# A nanobody against bleomycin resistance protein, one substitution at a time

What is the target? It is a bacterial bleomycin resistance protein, and the chain below may be one domain of it. Proteins of this kind protect bacteria by binding the antibiotic bleomycin.

Target sequence: MEFNRLTPELQVSNIAQSKLFYVKQLGFTVEFEREEDRFILISYEGSQLMLEEDHPEAWITEAPVFPRGRGINFQIEVNSLSSIIAKIKEYCITYFREPKEQWYRINNKEEGVKELLIQDPDGYLLRFQEYLGERDYTGLI

The binder is a nanobody, a single antibody domain that reaches its target mainly through three loops, CDR1 to CDR3. Both chains are numbered sequentially.

Starting nanobody: QVQLQESGGGLVQPGGSLRLSCAASGTTVSEYTMGWYRQAPGKERELVASIFPTGNTVYAESVEGRFTISRDNVKNTLYLQMNSLKPEDTAMYYCRDDNSRSWGQGTQVTVSS

The two are predicted to dock like this:
């Protein structure tokens, strides 16, 4: 098993509930799980998250309050947003932000993305992003 | 302190319908994830359905398409509409507030001819 060099671990209120959301509804893959620890590693096209159900010995800084993960969003690059959008539509998931194309300046070029945001069962903010390519920056609009 | 009171259970024939209610106090049914669970004799309690603060819902595979979780924020009440009931749906049904981890006392659903 190969872990990404950064692998976020999210404390969740109910692991079965999170599995239904991430795996069943959104199409994430369970890479492995330790049922005795109520813990799973999930992935989507190379992005990885660890989920662990709340327990007394968890490594947390404060008791979590909905929405969890305040001040963080998880950017998850995907090959195409169309699959995620189809799932969101099928399961009537509420957008935090609807799909939108944005271009960002990086040195003398712009990079384009299309992205959307949704919250998971505990309020963690997921930002699904499709890369659209580069274009020259000309100082215009 | 959180209090949850389930009602609406009973005896019903296969193919029938029931609507369970869970009256909540000490918590708000829209502020945290609320869920329905069930426990058949000799089995562990299992998740049936949850509704998130966002309004999103998840269902166990065994009930998807037949059961619907909902809430009434004015009455502070959680519901489970159960259609096309099968004998394997026979269980004690509990509602749960995931934040406080509080349970109700349960309501019995029996599907039998």
């Amino acid at each position: 098993m190969e872990f990404n060099r950064l692998t976020p671990e999210l404390q969740v209120s109910n692991i079965a509930q999170s599995k239904l959301f991430y795996v069943k509804q959104l199409g994430f893959t369970v890479e492995f799980e330790r049922e005795e620890d109520r813990f799973i590693l999930i992935s989507y096209e190379g992005s990885q998250l660890m989920l662990e159900e709340d327990h007394p010995e968890a490594w947390i800084t404060e008791a979590p309050v909905f929405p969890r993960g305040r001040g963080i969003n998880f950017q998850i690059e995907v090959n195409s947003l169309s699959s995620i959008i189809a799932k969101i539509k099928e399961y009537c998931i509420t957008y935090f932000r609807e799909p939108k194309e944005q271009w960002y300046r990086i040195n003398n070029k712009e990079e384009g993305v299309k992205e959307l945001l949704i919250q998971d069962p505990d309020g963690y903010l997921l930002r699904f992003q499709e890369y659209l390519g580069e274009r020259d920056y000309t100082g215009l609009i | 302190q959180v209090q949850l009171q389930e009602s609406g259970g009973g005896l019903v024939q296969p193919g029938g319908s029931l609507r369970l209610s869970c009256a909540a106090s000490g918590t708000t049914v829209s502020e945290y994830t609320m869920g329905w669970y069930r426990q058949a004799p000799g089995k562990e309690r299992e998740l049936v359905a949850s509704i998130f603060p966002t309004g999103n819902t998840v269902y166990a595979e065994s009930v998807e398409g037949r059961f619907t979780i909902s809430r009434d924020n004015v009455k502070n009440t959680l519901y489970l509409q159960m259609n096309s009931l099968k004998p394997e749906d026979t269980a004690m049904y509990y509602c749960r507030d995931d934040n406080s981890r509080s349970w109700g006392q349960g309501t019995q659903v029996t599907v039998s001819s």

Whether a change helps or hurts is a computer's prediction, as are the structures themselves; no experiment has checked either.

## The target's site

Where does the nanobody sit? It covers a helix running from the target's A16 to K24, the loop around F66, the stretch I93–T94 and the segment near P121. The site mixes greasy patches (F21, F66, P121) with polar groups (Q17, T94) and charges (K24, D54). At the start, CDR2 supplies most of the contacts, Y32 of CDR1 packs on F66, and R101 of CDR3 pairs with D54.

Each step below is compared with the parent, the best design so far. A substitution is carried forward only if it improves on that parent.

## CDR2 and CDR3: positions 56 and 98

Step 1: what does N56D do in CDR2?

Result: Predicted binding is strongly reduced, and the parent stays. N56 packs on the target's I93 and hydrogen-bonds to the backbone of T94. With D56 the model finds no pose it can trust, so no new contacts can be read. A likely reason is the negative charge that replaces a neutral amide.

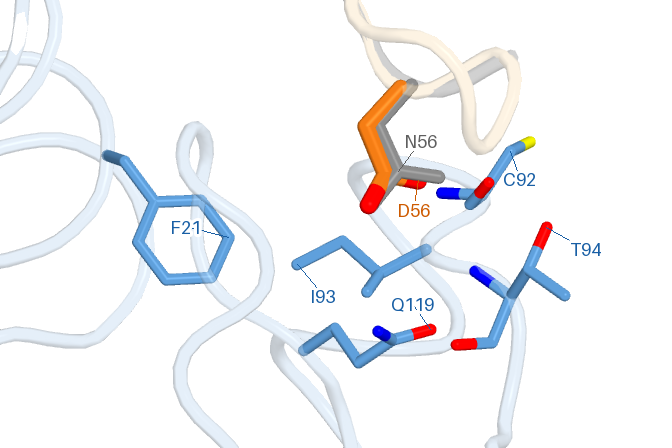
N56D laid onto the earlier design's pose, with the old side chain gray, the new one orange and the target's F21, C92, I93, T94 and Q119 blue. These views use one predicted model apiece and draw its polar contacts as dashes; only those that persist from model to model count as bonds in the text.

Step 2: what does D98N do in CDR3?

Result: The modelled interaction gets weaker, so the parent is kept. D98 only brushes the target's S13, N14 and Q17, whereas N98 hydrogen-bonds to S13 and Q17 and packs on S13. Elsewhere, the binder's F52 loses its packing on Q17. The contacts do not clearly explain why the balance is unfavorable.

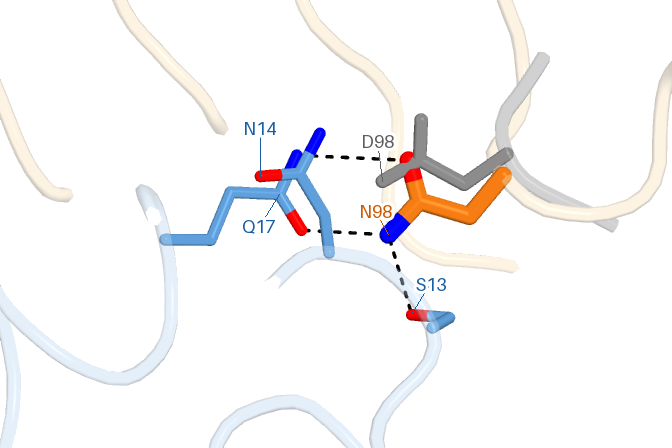
D98N in close-up, with the target's S13, N14 and Q17.

Step 3: what does N56E do, back in CDR2?

Result: This substitution is predicted to weaken binding greatly; the parent is unchanged. The contacts with I93 and the T94 backbone are again at stake, and again the model settles on no reliable placement. Like D56, E56 brings a negative charge in place of a neutral amide, which may be what this spot tolerates poorly.

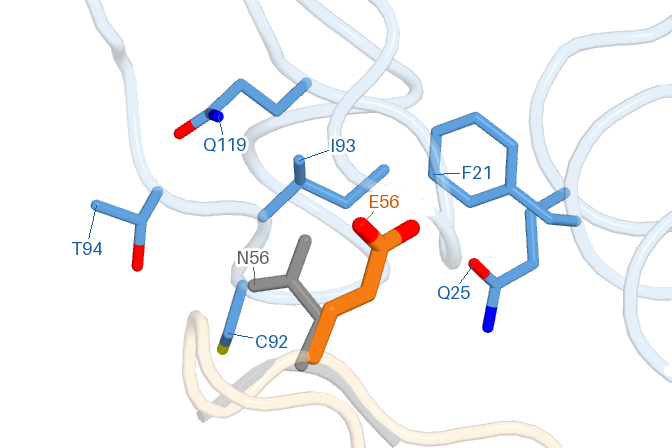
N56E laid onto the earlier design's pose, with the target's F21, Q25, C92, I93, T94 and Q119.

## The CDR2 tip: positions 52 and 53

Step 4: what does F52G do?

Result: Predicted binding drops sharply, and the parent remains. F52 packs on the target's Q17, F21 and P121. Glycine has no side chain to cover them, which probably explains the loss, although the variant's pose is too uncertain to show it.

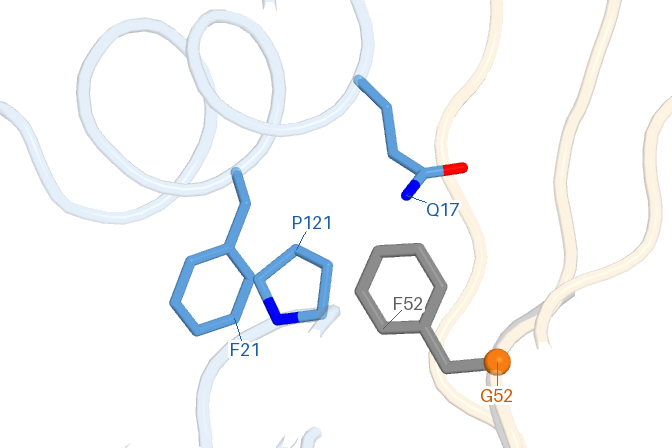
F52G laid onto the earlier design's pose, with the target's Q17, F21 and P121.

Step 5: what does P53E do, next door?

Result: The modelled interaction becomes far weaker, and the parent stands. P53 packs on the target's F66. E53 yields no dependable pose; a charged group facing an aromatic ring is a plausible cause.

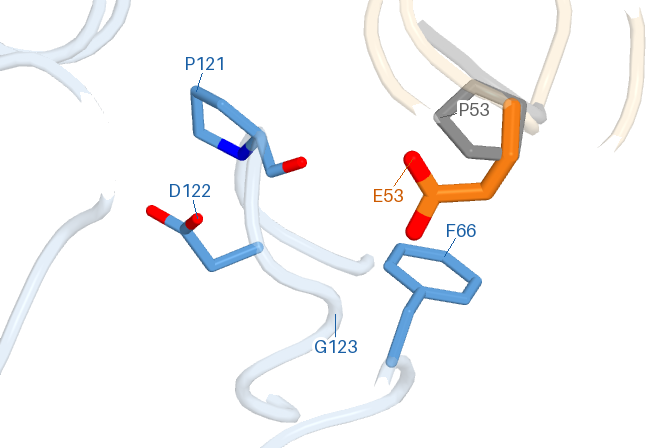
P53E laid onto the earlier design's pose, with the target's F66, P121, D122 and G123.

## Across two loops: positions 59 and 98

Step 6: what do Y59W in CDR2 and D98N in CDR3 do together?

Result: Predicted binding is improved, and the pair becomes the new parent. Y59 hardly meets the target's L20, while W59 packs on Y91, perhaps through its larger aromatic surface. N98 hydrogen-bonds to S13 and Q17. Since D98N alone is predicted to weaken binding, adding Y59W to it appears to make the difference; Y59W alone is untested.

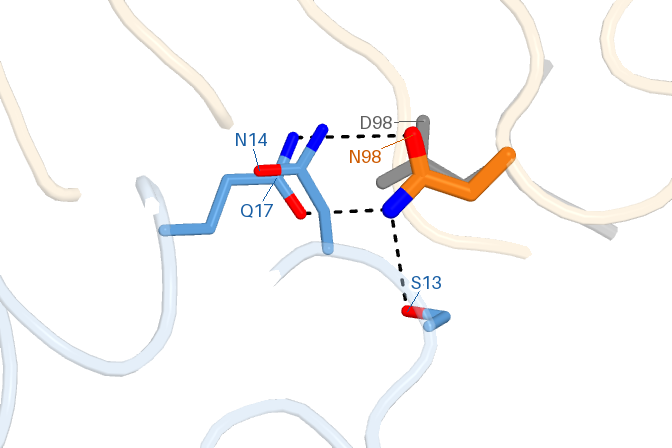
D98N in close-up, with the target's S13, N14 and Q17.

## The CDR2 floor and tip: positions 50, 52 and 53

Step 7: what does F52I do?

Result: Binding is predicted to weaken greatly, so the parent is retained. In this parent F52 packs on the target's P121. I52 is greasy too, but it lacks an aromatic ring, which may be why the model finds no convincing pose.

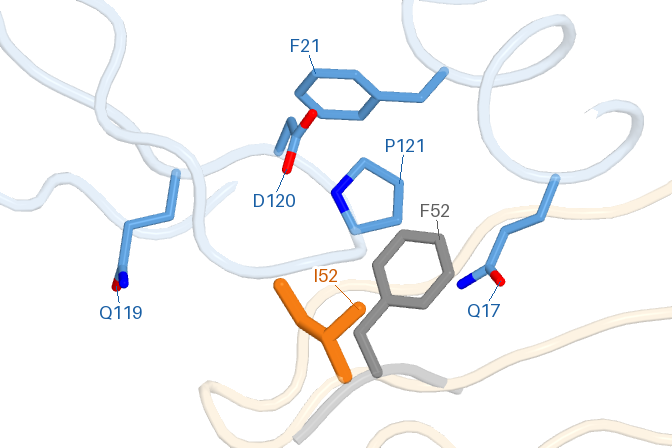
F52I in close-up, with the target's Q17, F21, Q119, D120 and P121.

Step 8: what does S50N do?

Result: There is a large predicted loss of binding, and the parent holds. S50 hydrogen-bonds to the target's Q17 and packs on it. N50 is also polar but bulkier, so space may be the problem; its pose is not trustworthy enough to tell.

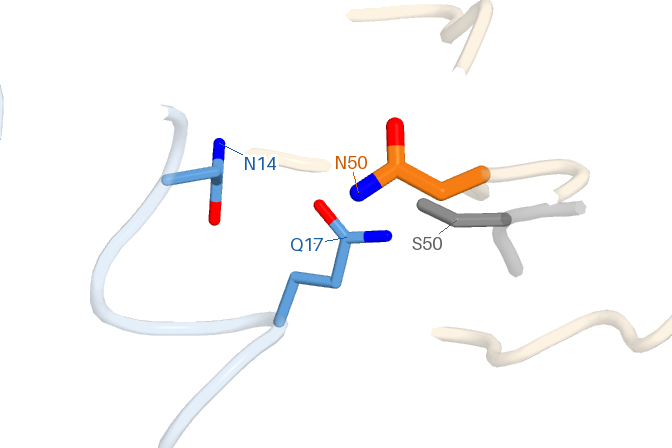
S50N in close-up, with the target's N14 and Q17.

Step 9: what does F52Y do?

Result: Predicted binding is again much reduced, with no change of parent. Y52 keeps the ring that packs on P121 and adds a hydroxyl. That extra polar group may be unwelcome here, but the model gives no firm pose from which to judge.

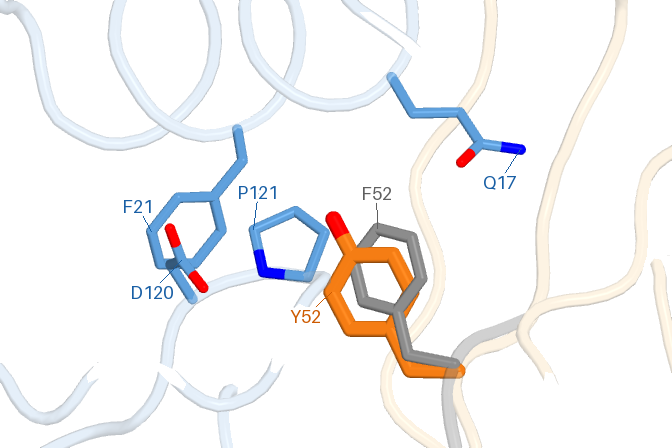
F52Y in close-up, with the target's Q17, F21, D120 and P121.

Step 10: what does P53E do in the current parent?

Result: The modelled interaction gets much weaker, and the parent stays in place. This time the pose is readable: E53 still packs on F66, as P53 does. However, V58 loses its packing on Q17, and R101 loses its salt bridge with the target's D54. The new negative charge may disturb the fit even though the local contact survives.

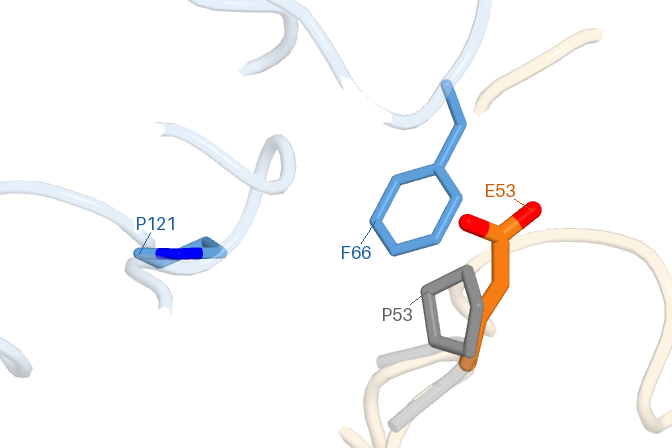
P53E in close-up, with the target's F66 and P121.

Step 11: what does S50H do?

Result: This, too, is predicted to weaken binding by a wide margin; the parent carries on. The small S50 hydrogen-bonds to and packs on Q17, and H50 leaves the model without a clear pose. Like N50, it is larger than serine, which fits the idea of limited room.

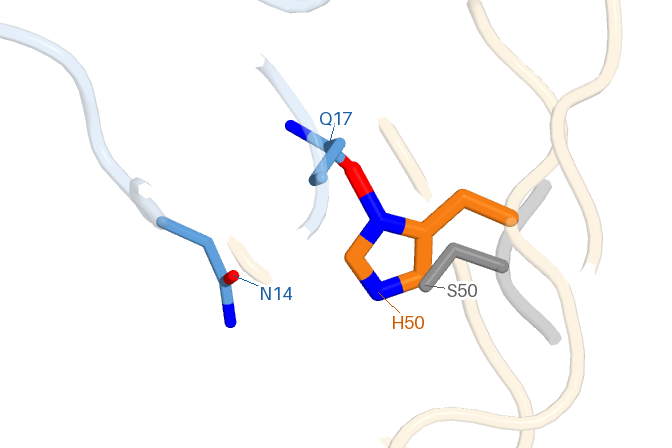
S50H in close-up, with the target's N14 and Q17.

## The base of CDR3: position 96

Step 12: what does R96H do?

Result: Predicted binding is essentially unchanged, so the parent is not replaced. R96 makes only slight contact with the target's N14, and H96 makes none that lasts, so little is lost at this position. The salt bridge between R101 and D54 also disappears, and the contacts do not show what offsets it.

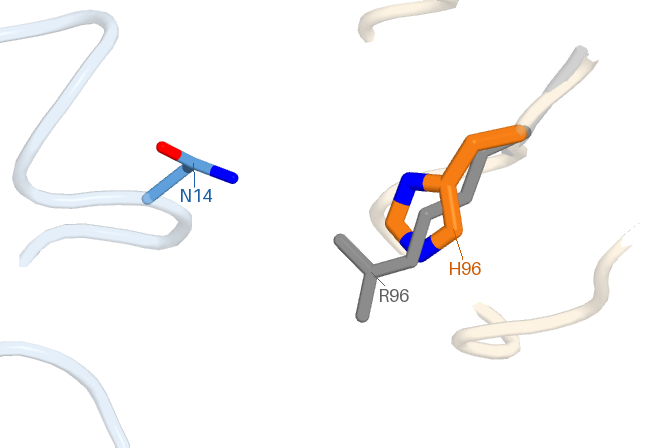
R96H in close-up, with the target's N14.

## The CDR2 tip and its neighbors: positions 53, 54, 57 and 99

Step 13: what does P53F do?

Result: Predicted binding is improved, and F53 joins the new parent. P53 packs on F66 alone, but F53 reaches F66, Q119 and G123. Y32 now packs on F66, and E44 forms a salt bridge with the target's R38, while N56 loses its hydrogen bond to the T94 backbone. The broad, uncharged aromatic ring probably suits F66 well.

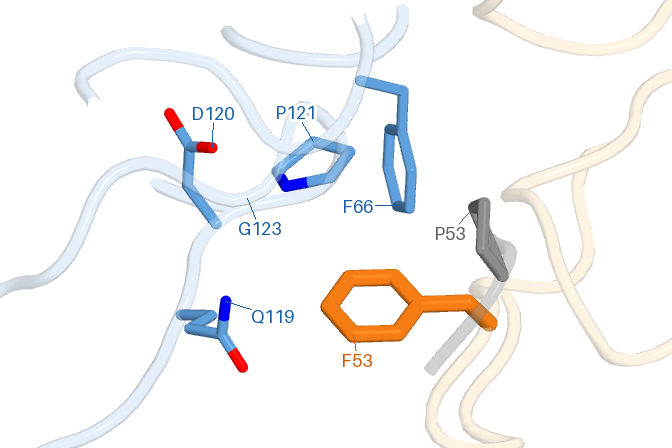
P53F in close-up, with the target's F66, Q119, D120, P121 and G123.

Step 14: what do T54V in CDR2 and N99R in CDR3 do together?

Result: The pair is predicted to weaken binding severely, and the parent stays. V54 keeps the backbone hydrogen bond to T94 and the packing there. N99 hydrogen-bonds to the backbone of F66 and packs on F66, whereas R99 has no steady contact. That loss is a plausible cause, but the two substitutions are not tested apart.

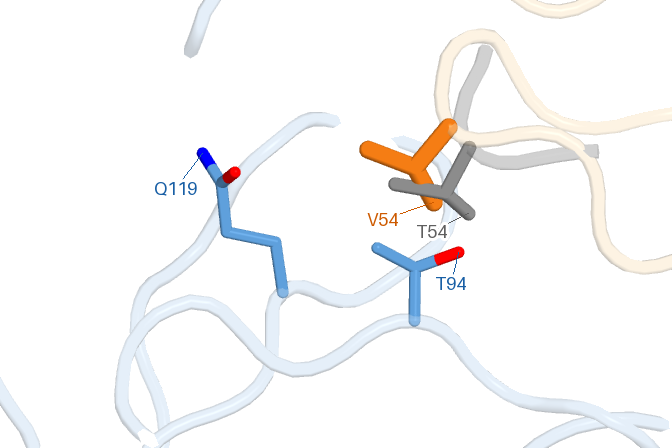
T54V in close-up, with the target's T94 and Q119.

Step 15: what does T57I do?

Result: The modelled interaction gets stronger, and I57 enters the parent. The hydrogen bond to the target's Q25 comes from the binder's backbone at position 57, so it survives the new side chain. T54 gains a backbone-to-backbone hydrogen bond with T94 but loses its packing there, and S50 loses its packing on Q17. These mixed changes do not fully explain the gain.

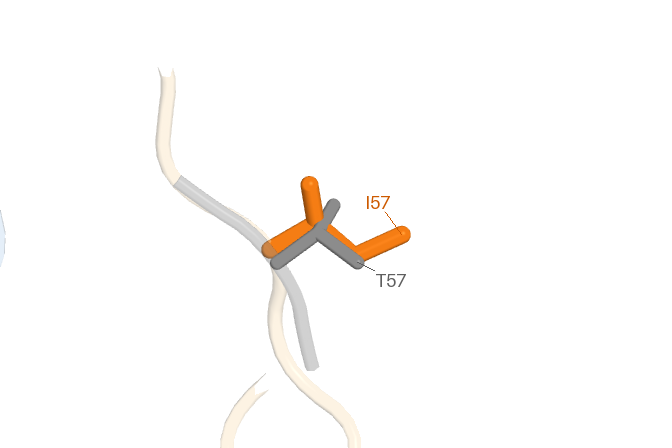
T57I in close-up, where no target residue is close enough to be drawn.

Step 16: what does F52W do?

Result: Predicted binding is greatly reduced, and the parent is kept. W52 still packs on F21 and P121 and adds D120, but it gives up Q17. T54 also loses its backbone-to-backbone bond with T94. Tryptophan's extra bulk may be more than this spot accepts.

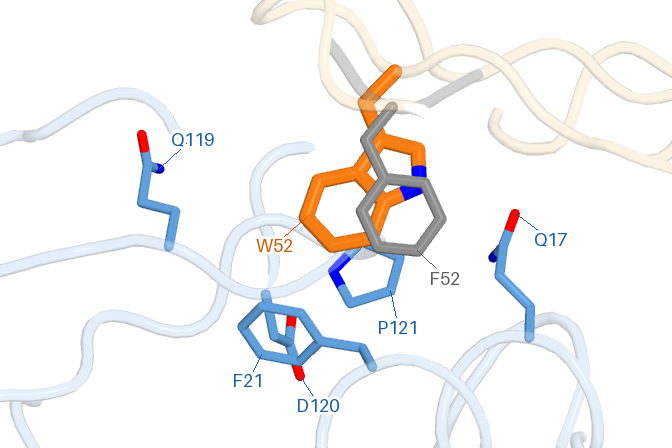
F52W in close-up, with the target's Q17, F21, Q119, D120 and P121.

## CDR1 over F66: position 32

Step 17: what does Y32L do?

Result: Binding is predicted to weaken, and the parent remains. Y32 packs on F66, while L32 makes no lasting contact, perhaps because it lacks an aromatic ring. N98 also loses its hydrogen bond to the P121 backbone, and a new one from R96 to the S13 backbone does not make up for these losses.

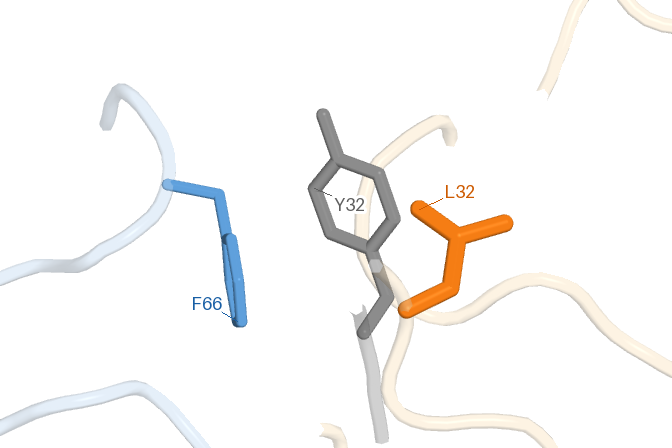
Y32L in close-up, with the target's F66.

## The best design

Which design comes out on top? It is the parent from step 15, which carries Y59W, D98N, P53F and T57I. Its predicted binding is far better than the starting design's.

Final nanobody: QVQLQESGGGLVQPGGSLRLSCAASGTTVSEYTMGWYRQAPGKERELVASIFFTGNIVWAESVEGRFTISRDNVKNTLYLQMNSLKPEDTAMYYCRDNNSRSWGQGTQVTVSS

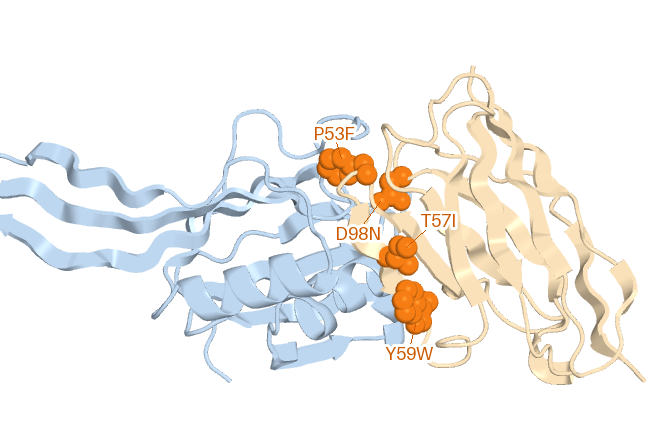
The whole final complex, with the target pale blue, the binder pale orange and the side chains that differ from the start shown as orange spheres.

## What this target wants from a binder

Which positions carry the interface? The predictions favor an aromatic cluster over F66 and P121. Position 52 wants phenylalanine itself: glycine, isoleucine, tyrosine and tryptophan all fare far worse. Position 53 favors phenylalanine over proline and disfavors glutamate, and position 32 favors tyrosine over leucine.

Where does polarity matter? Position 50, beside Q17, favors a small serine over asparagine or histidine. Position 56, near I93 and T94, favors neutral asparagine over either acid. In the final model, N98 and N99 hydrogen-bond to the target around P121 and F66, and R101 pairs with D54.

What stays uncertain? D98N is favorable only alongside Y59W, and W59's packing on Y91 is absent from the final model. The harm in step 14 cannot be assigned to T54V or N99R. Isoleucine is favored at 57 without a clear contact to explain it, and position 96 seems tolerant of histidine.

What should be avoided? The predictions argue against acids at 53 and 56, added bulk at 50, and any of the tried replacements for F52.